Designing a minibinder for a DUF306 domain-containing protein

The surface this binder covers, on a DUF306 domain-containing protein from Aeromonadaceae, is a patchwork of helix, strand and loop. A tyrosine and a histidine lie among small polar residues, alongside several lysines and arginines. The 82-residue binder meets it with two helices and a loop. Every structure and binding outcome here is computed, and none has been measured.

Target: MSFLQIELTQGNINQGHFYLQDCHHFFPAACLGGKNKSLAGVSVSVMFDGTGESVETDIDATKRLFRGARGQSKRFLSFFNCKAGDTIYIQQDVSGNYRVSTRKPQ

Starting binder: MSEEDKEFKEFLDLVDEYFQEKKKKYMKKYGLSEEESEEKSDKLYDAVLDKSDITGDYEKEMKRIKEIYEKLAEKFYKKKNQ

Predicted structure:
């Protein structure tokens, strides 16, 4: 079962985003959108551990970021008091939703 | 991690540093609270990135990001009804 392992930077903390380095292999091709929101792809559901929030967003494949989710990501990072250098994980669950967590999936 | 992935990650962090520096400046200029400045900075960040290309020519792309920022920042930070 695959997952993304992401080491946080200060920019991730400040802006509420994660650098999705392997997004072309991890997400469905239809969900990989273009450089701006007029070129958005199909949305995925992203769920955040701790806060219990969820959001629908595509991936801006040129910037390797979720196009949405910055507010939810900031609250997730704050909930767990994450710092630059910490690791977070993203995994698709059995329902097809993408779950963001601080614990390595099994 | 590839060298390209590392450079990309470093580039976006430099963009963030620019936004943080400017946020502090505009917060003082318009007498904004930290919460107000953060909200406005977030909306501006979304707007600037939505108009930006990030394809690997980072010197050109940083210059363009700063140009877009300067065109939009006053509109986002200026208080309404002043």
């Amino acid at each position: 079962m695959s997952f993304l392992q992401i080491e946080l930077t200060q920019g991730n903390i400040n802006q509420g985003h994660f650098y999705l380095q392997d997004c072309h292999h991890f997400f469905p091709a239809a969900c990989l959108g273009g450089k701006n929101k007029s070129l958005a792809g199909v949305s995925v559901s992203v769920m955040f551990d701790g806060t219990g929030e969820s959001v629908e967003t595509d991936i801006d494949a040129t910037k390797r970021l979720f196009r949405g989710a910055r507010g939810q990501s900031k609250r997730f990072l704050s909930f767990f008091n994450c710092k630059a250098g910490d690791t977070i994980y993203i995994q698709q669950d059995v329902s097809g939703n993408y779950r963001v967590s601080t614990r390595k999936p099994q | 991690m590839s060298e390209e992935d590392k450079e990309f990650k470093e580039f976006l962090d430099l963009v963030d540093e620019y936004f943080q520096e400017k946020k502090k400046k505009y917060m003082k200029k318009y007498g904004l609270s930290e919460e107000e400045s953060e909200e406005k900075s977030d909306k501006l960040y979304d707007a600037v990135l939505d108009k930006s290309d990030i394809t690997g020519d980072y010197e050109k792309e940083m210059k363009r990001i700063k140009e877009i920022y300067e065109k939009l920042a006053e509109k986002f930070y200026k208080k309404k009804n002043q």

Each step mutates the baseline, the best design so far, and is compared with it. All mutations are in the binder.

1. Is the binder predicted to weaken with phenylalanine in place of Glu38 and Tyr45, histidine in place of Asp42 and leucine in place of Asp53? Result: Yes, greatly. The three acids, in the second helix and the loop, lose their salt bridges to the target's Lys74, Arg70 and Lys35. Phe45 lacks tyrosine's hydrogen bond to target His17, and the binder shifts. New contacts by Phe38 and His42 apparently cannot make up for the lost charge pairing.

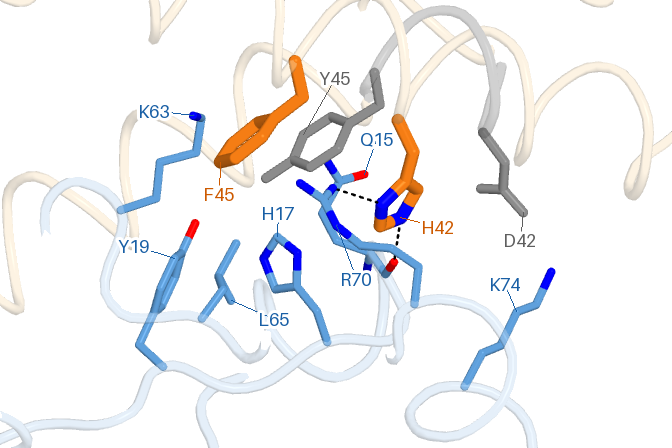
Phenylalanine in place of Tyr45 and histidine in place of Asp42 near target His17, Arg70 and Lys74, with old side chains gray, new ones orange and target residues blue. Throughout, dashed lines are the polar contacts of just the one model drawn; only those that persist from model to model count as bonds in the text.

2. With glycine in place of Asp46 and methionine in place of Ile54, is predicted binding stronger, weaker or unchanged? Result: Much weaker, with no reliable model of the complex. In the baseline, Asp46 pairs with target Arg70 and Ile54 rests against target Lys63. Glycine removes that charge and may also loosen the second helix.

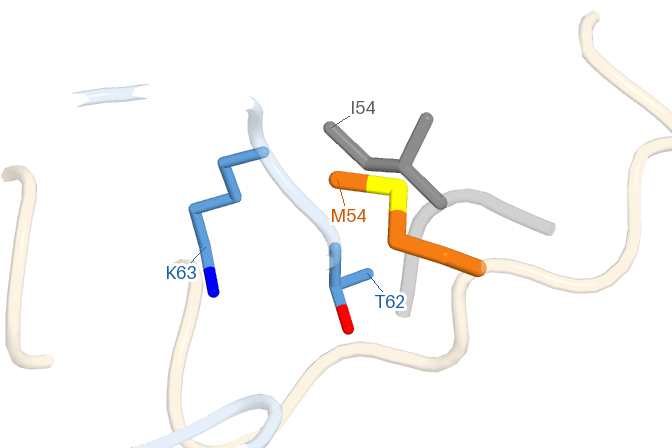
Methionine in place of Ile54, with target Thr62 and Lys63.

3. What is the predicted effect of glutamate in place of Met1 and alanine in place of Leu12? Result: Strongly negative. Position 1 hardly engages the target either way. Ala12, in the first helix, still touches target Tyr19, but binder Lys9 loses that ring and binder Asp13 loses target Thr9. Alanine may be too small to seat this helix well.

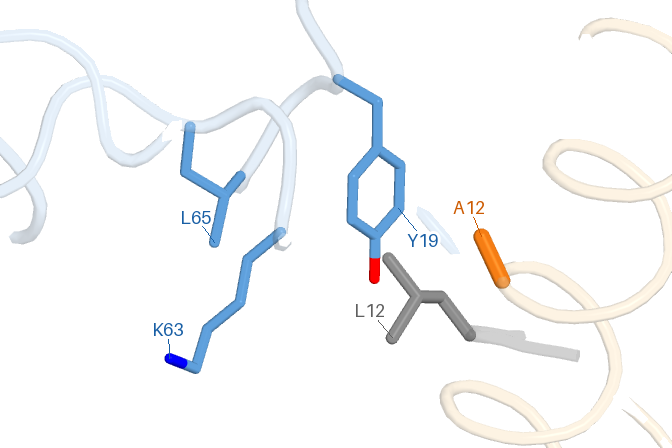
Alanine in place of Leu12, with target Tyr19, Lys63 and Leu65.

4. Would glutamate in place of Leu12 and Asp16, asparagine in place of Asp13 and serine in place of Asp42 make a stronger or weaker candidate? Result: Far weaker, the prediction suggests, and its placement is uncertain. A charge replaces the leucine against target Tyr19. The mutations also alter hydrogen-bond partners of the target's Thr9, Asn14 and Gln15, and remove an acid beside its Arg70 and Lys74. Any of these could matter.

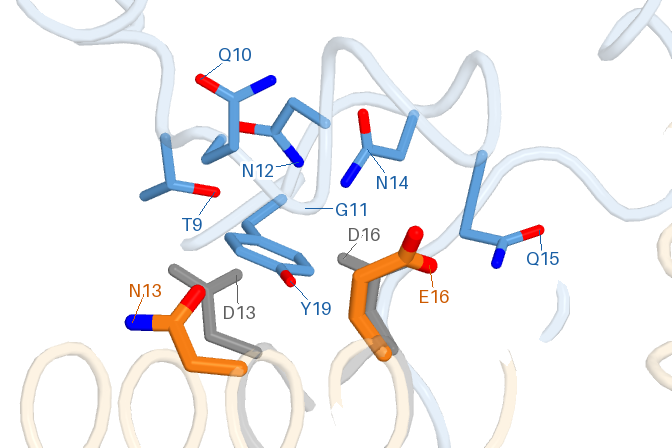
Glutamate in place of Asp16 and asparagine in place of Asp13, laid onto the baseline's pose near target Thr9, Asn14 and Gln15.

5. Do methionine in place of Phe8, phenylalanine in place of Asp13, glutamine in place of Glu38 and histidine in place of Leu49 weaken modelled binding? Result: Yes, severely, and no convincing complex emerges. Phe13 cannot reproduce aspartate's hydrogen bonds to target Thr9 and Tyr19, and Gln38 has no charge for target Lys74. The other two mutations replace residues lying against target Lys63. Their separate effects are unknown.

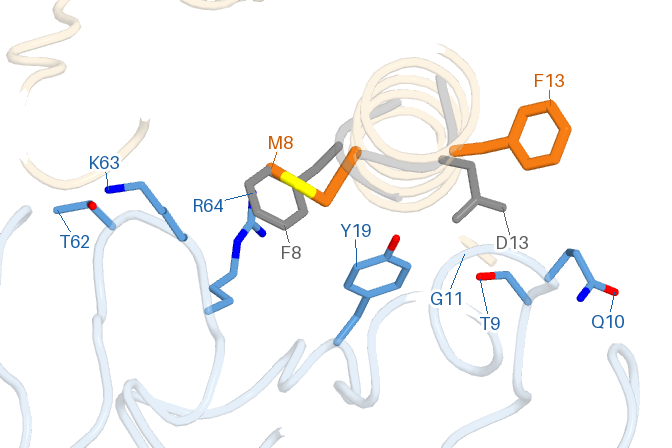
Methionine in place of Phe8 and phenylalanine in place of Asp13, laid onto the baseline's pose near target Thr9, Tyr19 and Arg64.

6. Where does glutamine in place of Asp42, with tyrosine in place of Ser52, belong: stronger, weaker or no change? Result: A much weaker predicted binder, with no dependable position on the target. Glutamine cannot keep the salt bridges to target Arg70 and Lys74. Tyrosine may crowd the loop where Ser52's backbone bonds to target Lys63.

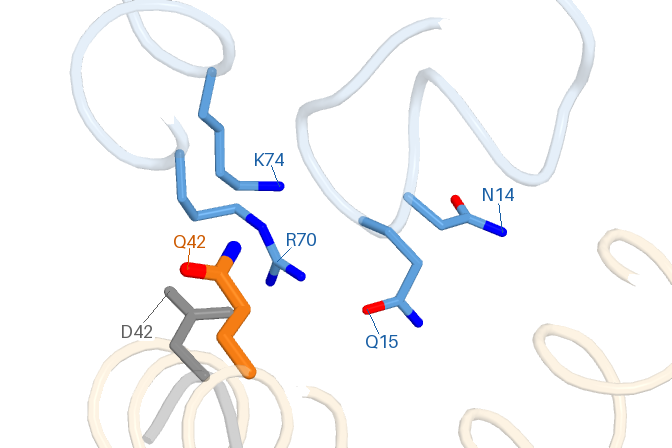
Glutamine in place of Asp42, with target Arg70 and Lys74.

7. How does computed binding respond to methionine in place of Phe8, arginine in place of Lys9, tyrosine in place of Leu12 and lysine in place of Glu39? Result: Positively, and this becomes the baseline. Tyr12 keeps the contact with target Tyr19, reaches target Leu65 and hydrogen-bonds to the backbone of target Lys63. Arg9 retains the bond to target Glu7's backbone and adds contact with target Thr9. Met8 lies against target Arg64, while Lys39 has no steady partner. The ring's wider reach plausibly helps, though the four mutations share the gain.

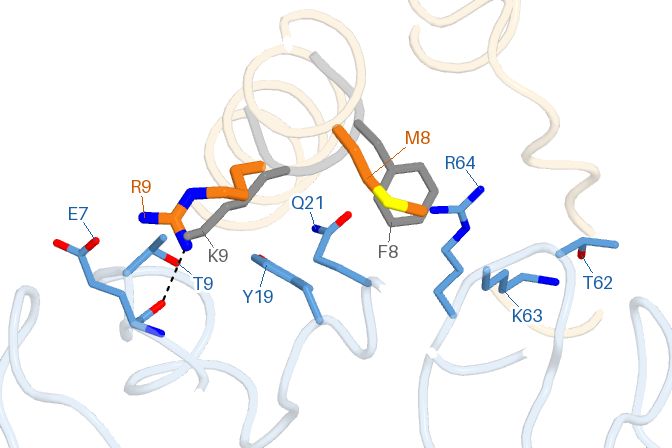
Arginine in place of Lys9 and methionine in place of Phe8, with target Glu7, Thr9, Tyr19 and Arg64.

8. Is the candidate stronger or weaker with tyrosine in place of Asp42 and asparagine in place of Ile54? Result: Far weaker, as modelled. Tyr42 lies against the target's Gln15, Arg70 and Lys74 but forms no salt bridges. Asn54 trades packing on target Lys63 for a bond to target Thr62's backbone, and binder Tyr12 loses target Leu65. Added bulk seems a poor substitute for charge here.

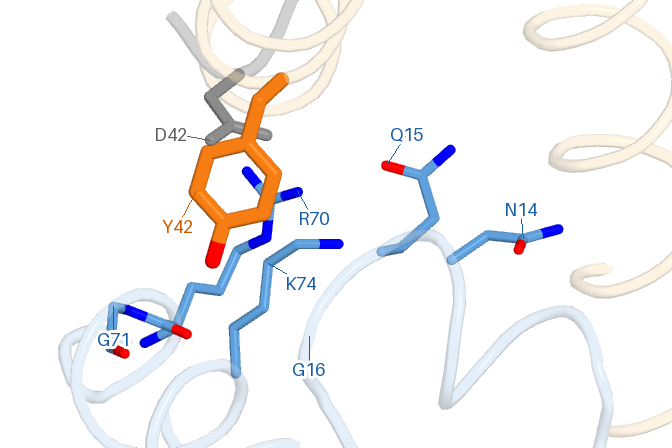
Tyrosine in place of Asp42, with target Gln15, Arg70 and Lys74.

9. Should we expect weaker binding with glycine in place of Asp5, serine in place of Met8, asparagine in place of Gln20 and lysine in place of Ile54? Result: Yes, much weaker in the prediction, which finds no trustworthy arrangement. Gln20 only grazes the target, but Asp5 and Met8 touch target Gln21 and Arg64, and shrinking them probably strips packing from the first helix. Lys54 would put a like charge beside target Lys63.

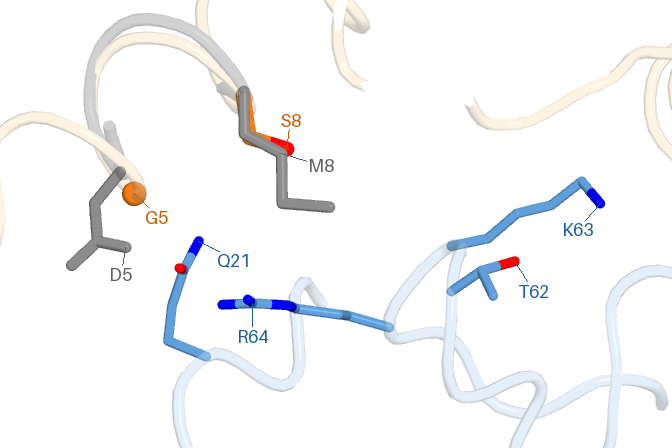
Serine in place of Met8 and glycine in place of Asp5, laid onto the baseline's pose near target Gln21 and Arg64.

10. Stronger, weaker or unchanged: what is predicted for threonine in place of Met8 and tyrosine in place of Asp46? Result: Weaker by a wide margin, with the binding geometry unresolved. Threonine is shorter than the methionine that reaches target Arg64 and less suited to a helix. Tyrosine gives up the salt bridge to target Arg70.

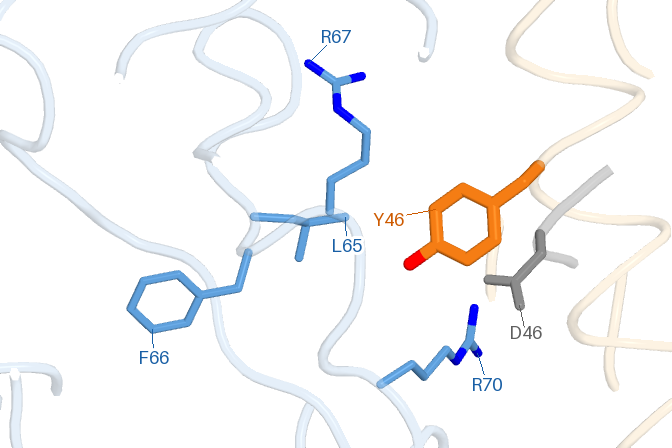
Tyrosine in place of Asp46, with target Leu65, Arg67 and Arg70.

11. What is the modelled effect of glutamine in place of Arg9, asparagine in place of Asp46, aspartate in place of Ser52 and methionine in place of Asp53? Result: Sharply negative, leaving no credible complex. In the baseline these positions meet the target's Glu7, Arg70, Lys63 and Lys35, respectively. Asparagine keeps Asp46's shape without its charge, which fits a need for an acid there, though the other mutations cloud the inference.

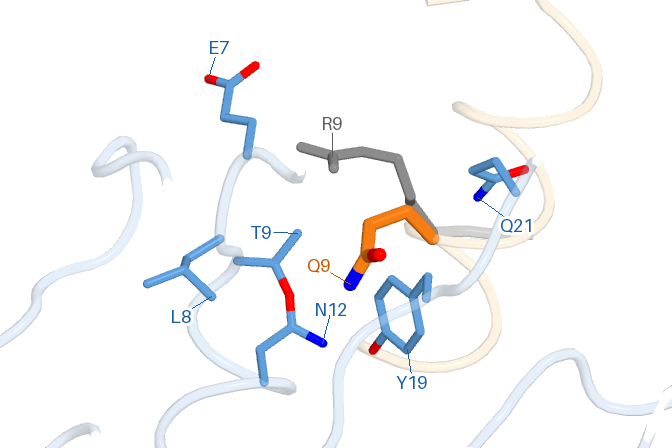
Glutamine in place of Arg9, laid onto the baseline's pose near target Glu7, Thr9 and Tyr19.

12. Would histidine in place of Arg9, valine in place of Tyr12, aspartate in place of Glu38 and asparagine in place of Asp53 make a stronger or weaker candidate? Result: Far weaker, by prediction, and it cannot be placed reliably. Shorter side chains at 9 and 12 probably cover less of target Tyr19. Asp38 may fall short of target Lys74, and Asn53 offers no charge to target Lys35.

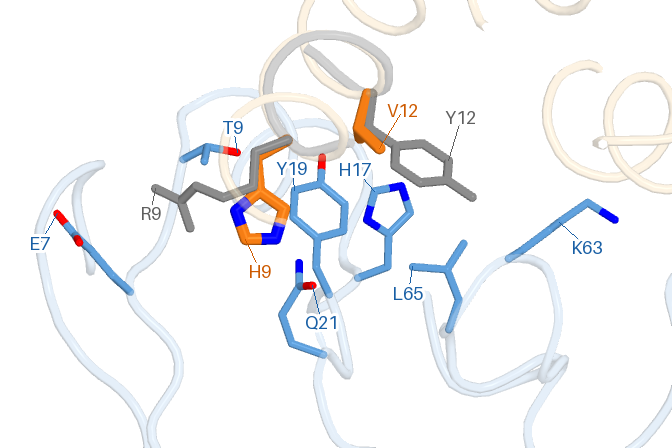
Histidine in place of Arg9 and valine in place of Tyr12, laid onto the baseline's pose near target Tyr19 and Leu65.

13. Does predicted binding weaken with arginine in place of Phe19 and valine in place of Leu49? Result: Yes, greatly. Val49 keeps the backbone bond to target Lys63. Arg19 hydrogen-bonds to target Gln15, which Phe19 only brushes, while binder Asp16 now bonds to that glutamine through its backbone instead of its side chain. These modest changes do not explain so large a drop.

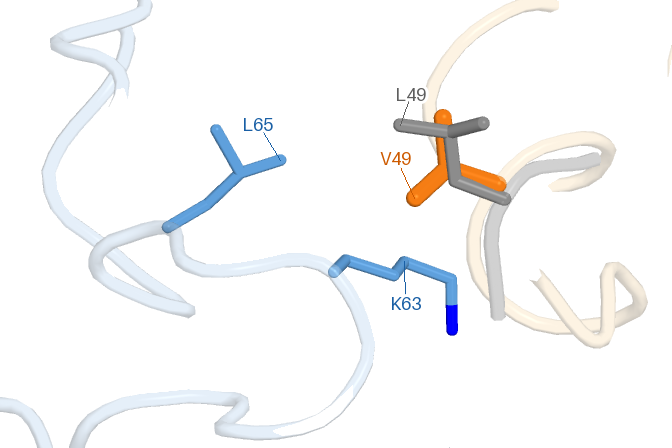
Valine in place of Leu49, with target Lys63 and Leu65.

14. How should lysine in place of Arg9, with phenylalanine in place of Tyr12, be classed: stronger, weaker or no change? Result: Essentially no predicted change, so the baseline stays. The hydrogen bonds to the backbones of target Glu7 and Lys63 disappear, but Lys9 still covers target Thr9 and Tyr19, and Phe12 covers target Tyr19 and Leu65. Packing appears to matter more than those bonds.

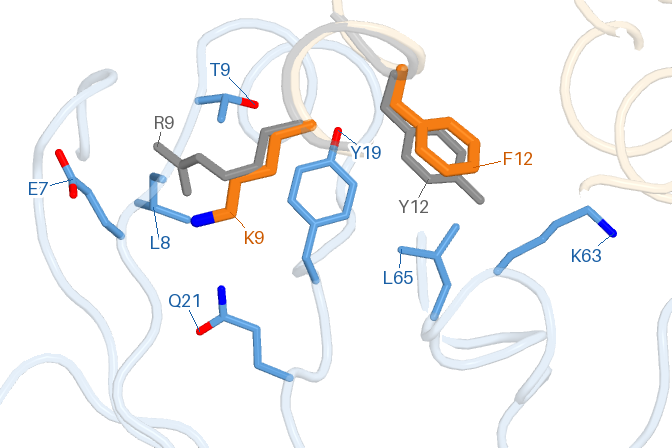
Lysine in place of Arg9 and phenylalanine in place of Tyr12, with target Glu7, Tyr19, Lys63 and Leu65.

15. What effect is computed for phenylalanine in place of Glu4 and lysine in place of Glu7? Result: Positive, and both mutations join the baseline. Early in the first helix, Phe4 replaces a salt bridge to target Arg64 with packing against it, while binder Met8 leaves that arginine. Lys7 has no lasting target contact, and binder Tyr12 gains target His17. A ring can lie favorably against arginine's flat charged group, though Phe4 is not tested alone.

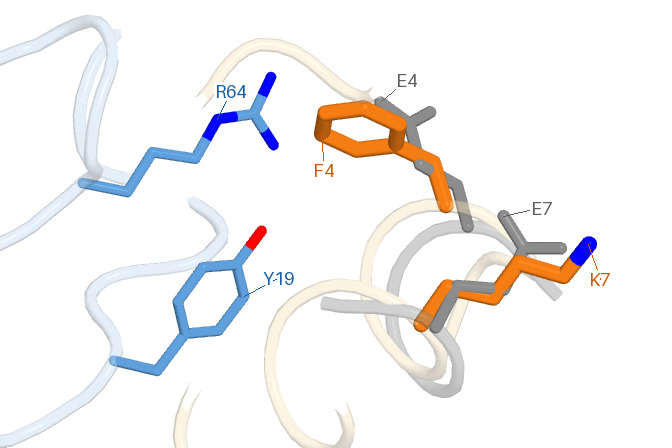
Phenylalanine in place of Glu4 and lysine in place of Glu7, with target Tyr19 and Arg64.

16. Do serine in place of Asp13 and tyrosine in place of Phe19 give a stronger or weaker candidate? Result: Far weaker, the model suggests. Asp13 hydrogen-bonds to target Thr9 and the backbone of target Gly11, whereas the shorter serine scarcely reaches Thr9. Either ring at binder position 19 just skims target Gln15, so the lost bonds are the likelier cause.

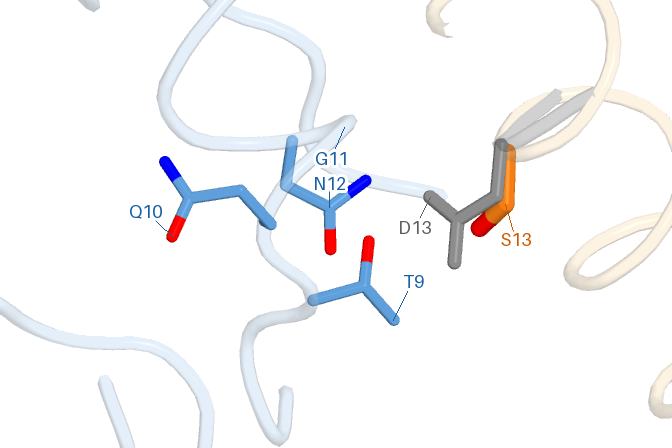
Serine in place of Asp13, with target Thr9 and Gly11.

17. Is weaker binding predicted with leucine in place of Met8, methionine in place of Tyr12 and Leu49, and alanine in place of Ser52? Result: Yes, much weaker. Met12 keeps target Tyr19 but loses the target's His17, Lys63 and Leu65. Leu8 moves from target Tyr19 toward target Arg64. Met49 preserves its contacts, while Ala52 loses the backbone bond to target Lys63. The missing ring at 12 is a plausible contributor.

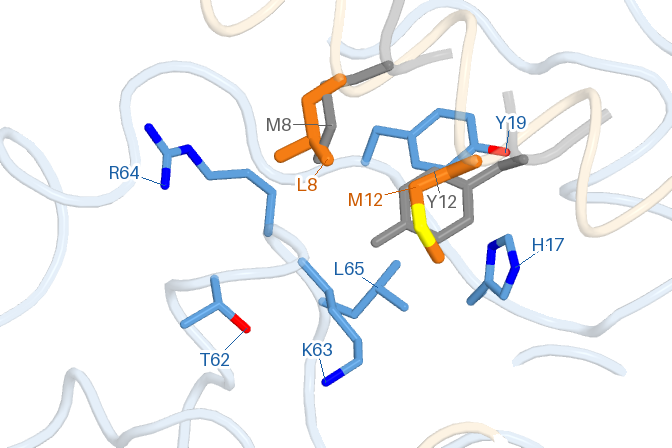
Methionine in place of Tyr12 and leucine in place of Met8, with target His17, Tyr19, Lys63 and Leu65.

18. With aspartate in place of Glu34 and valine in place of Ile54, is modelled binding stronger, weaker or unchanged? Result: About unchanged, and the baseline stays. Neither acid at 34 holds a target contact. Valine, branched and nonpolar like isoleucine, still rests against target Lys63, which probably explains the tolerance.

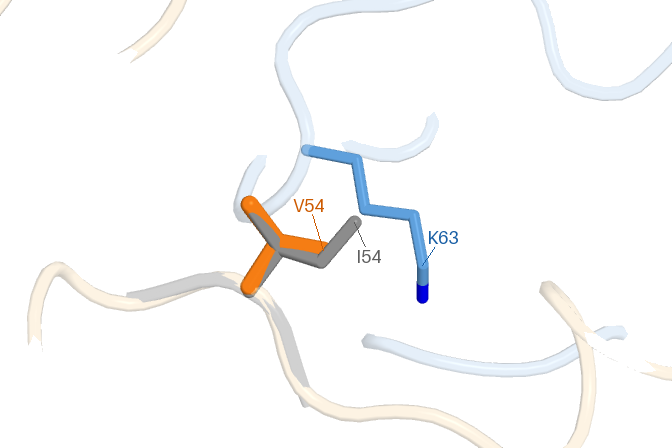
Valine in place of Ile54, with target Lys63.

The best design comes from step 15 and carries Phe4, Lys7, Met8, Arg9, Tyr12 and Lys39. It is predicted to bind far better than the starting binder, with a confidently modelled interface.

Final binder: MSEFDKKMREFYDLVDEYFQEKKKKYMKKYGLSEEESEKKSDKLYDAVLDKSDITGDYEKEMKRIKEIYEKLAEKFYKKKNQ

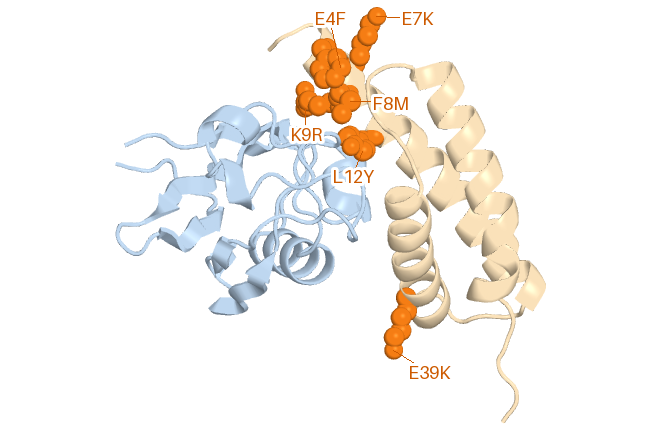
The final complex, with the target pale blue, the binder pale orange and side chains that differ from the start as orange spheres.

What does this target want? Since mutations come in groups, each preference is an inference. On the binder's first helix, the predictions favor an aromatic ring at 12, tyrosine or phenylalanine, against target Tyr19 and Leu65. They favor arginine or lysine at 9, methionine at 8, and phenylalanine at 4 against target Arg64. Asp13 and Asp16 supply hydrogen bonds to the target's polar stretch from Thr9 to Gln15.

On the binder's second helix and loop, the predictions favor keeping Glu38, Asp42, Asp46 and Asp53 opposite the target's Lys74, Arg70 and Lys35, and Tyr45 against its His17. Around target Lys63, they favor Leu49, Ser52 and isoleucine or valine at 54. They argue against neutralizing those acids, even for a larger side chain that touches more, against shrinking positions 8, 12 or 13, and against a polar or charged residue at 54.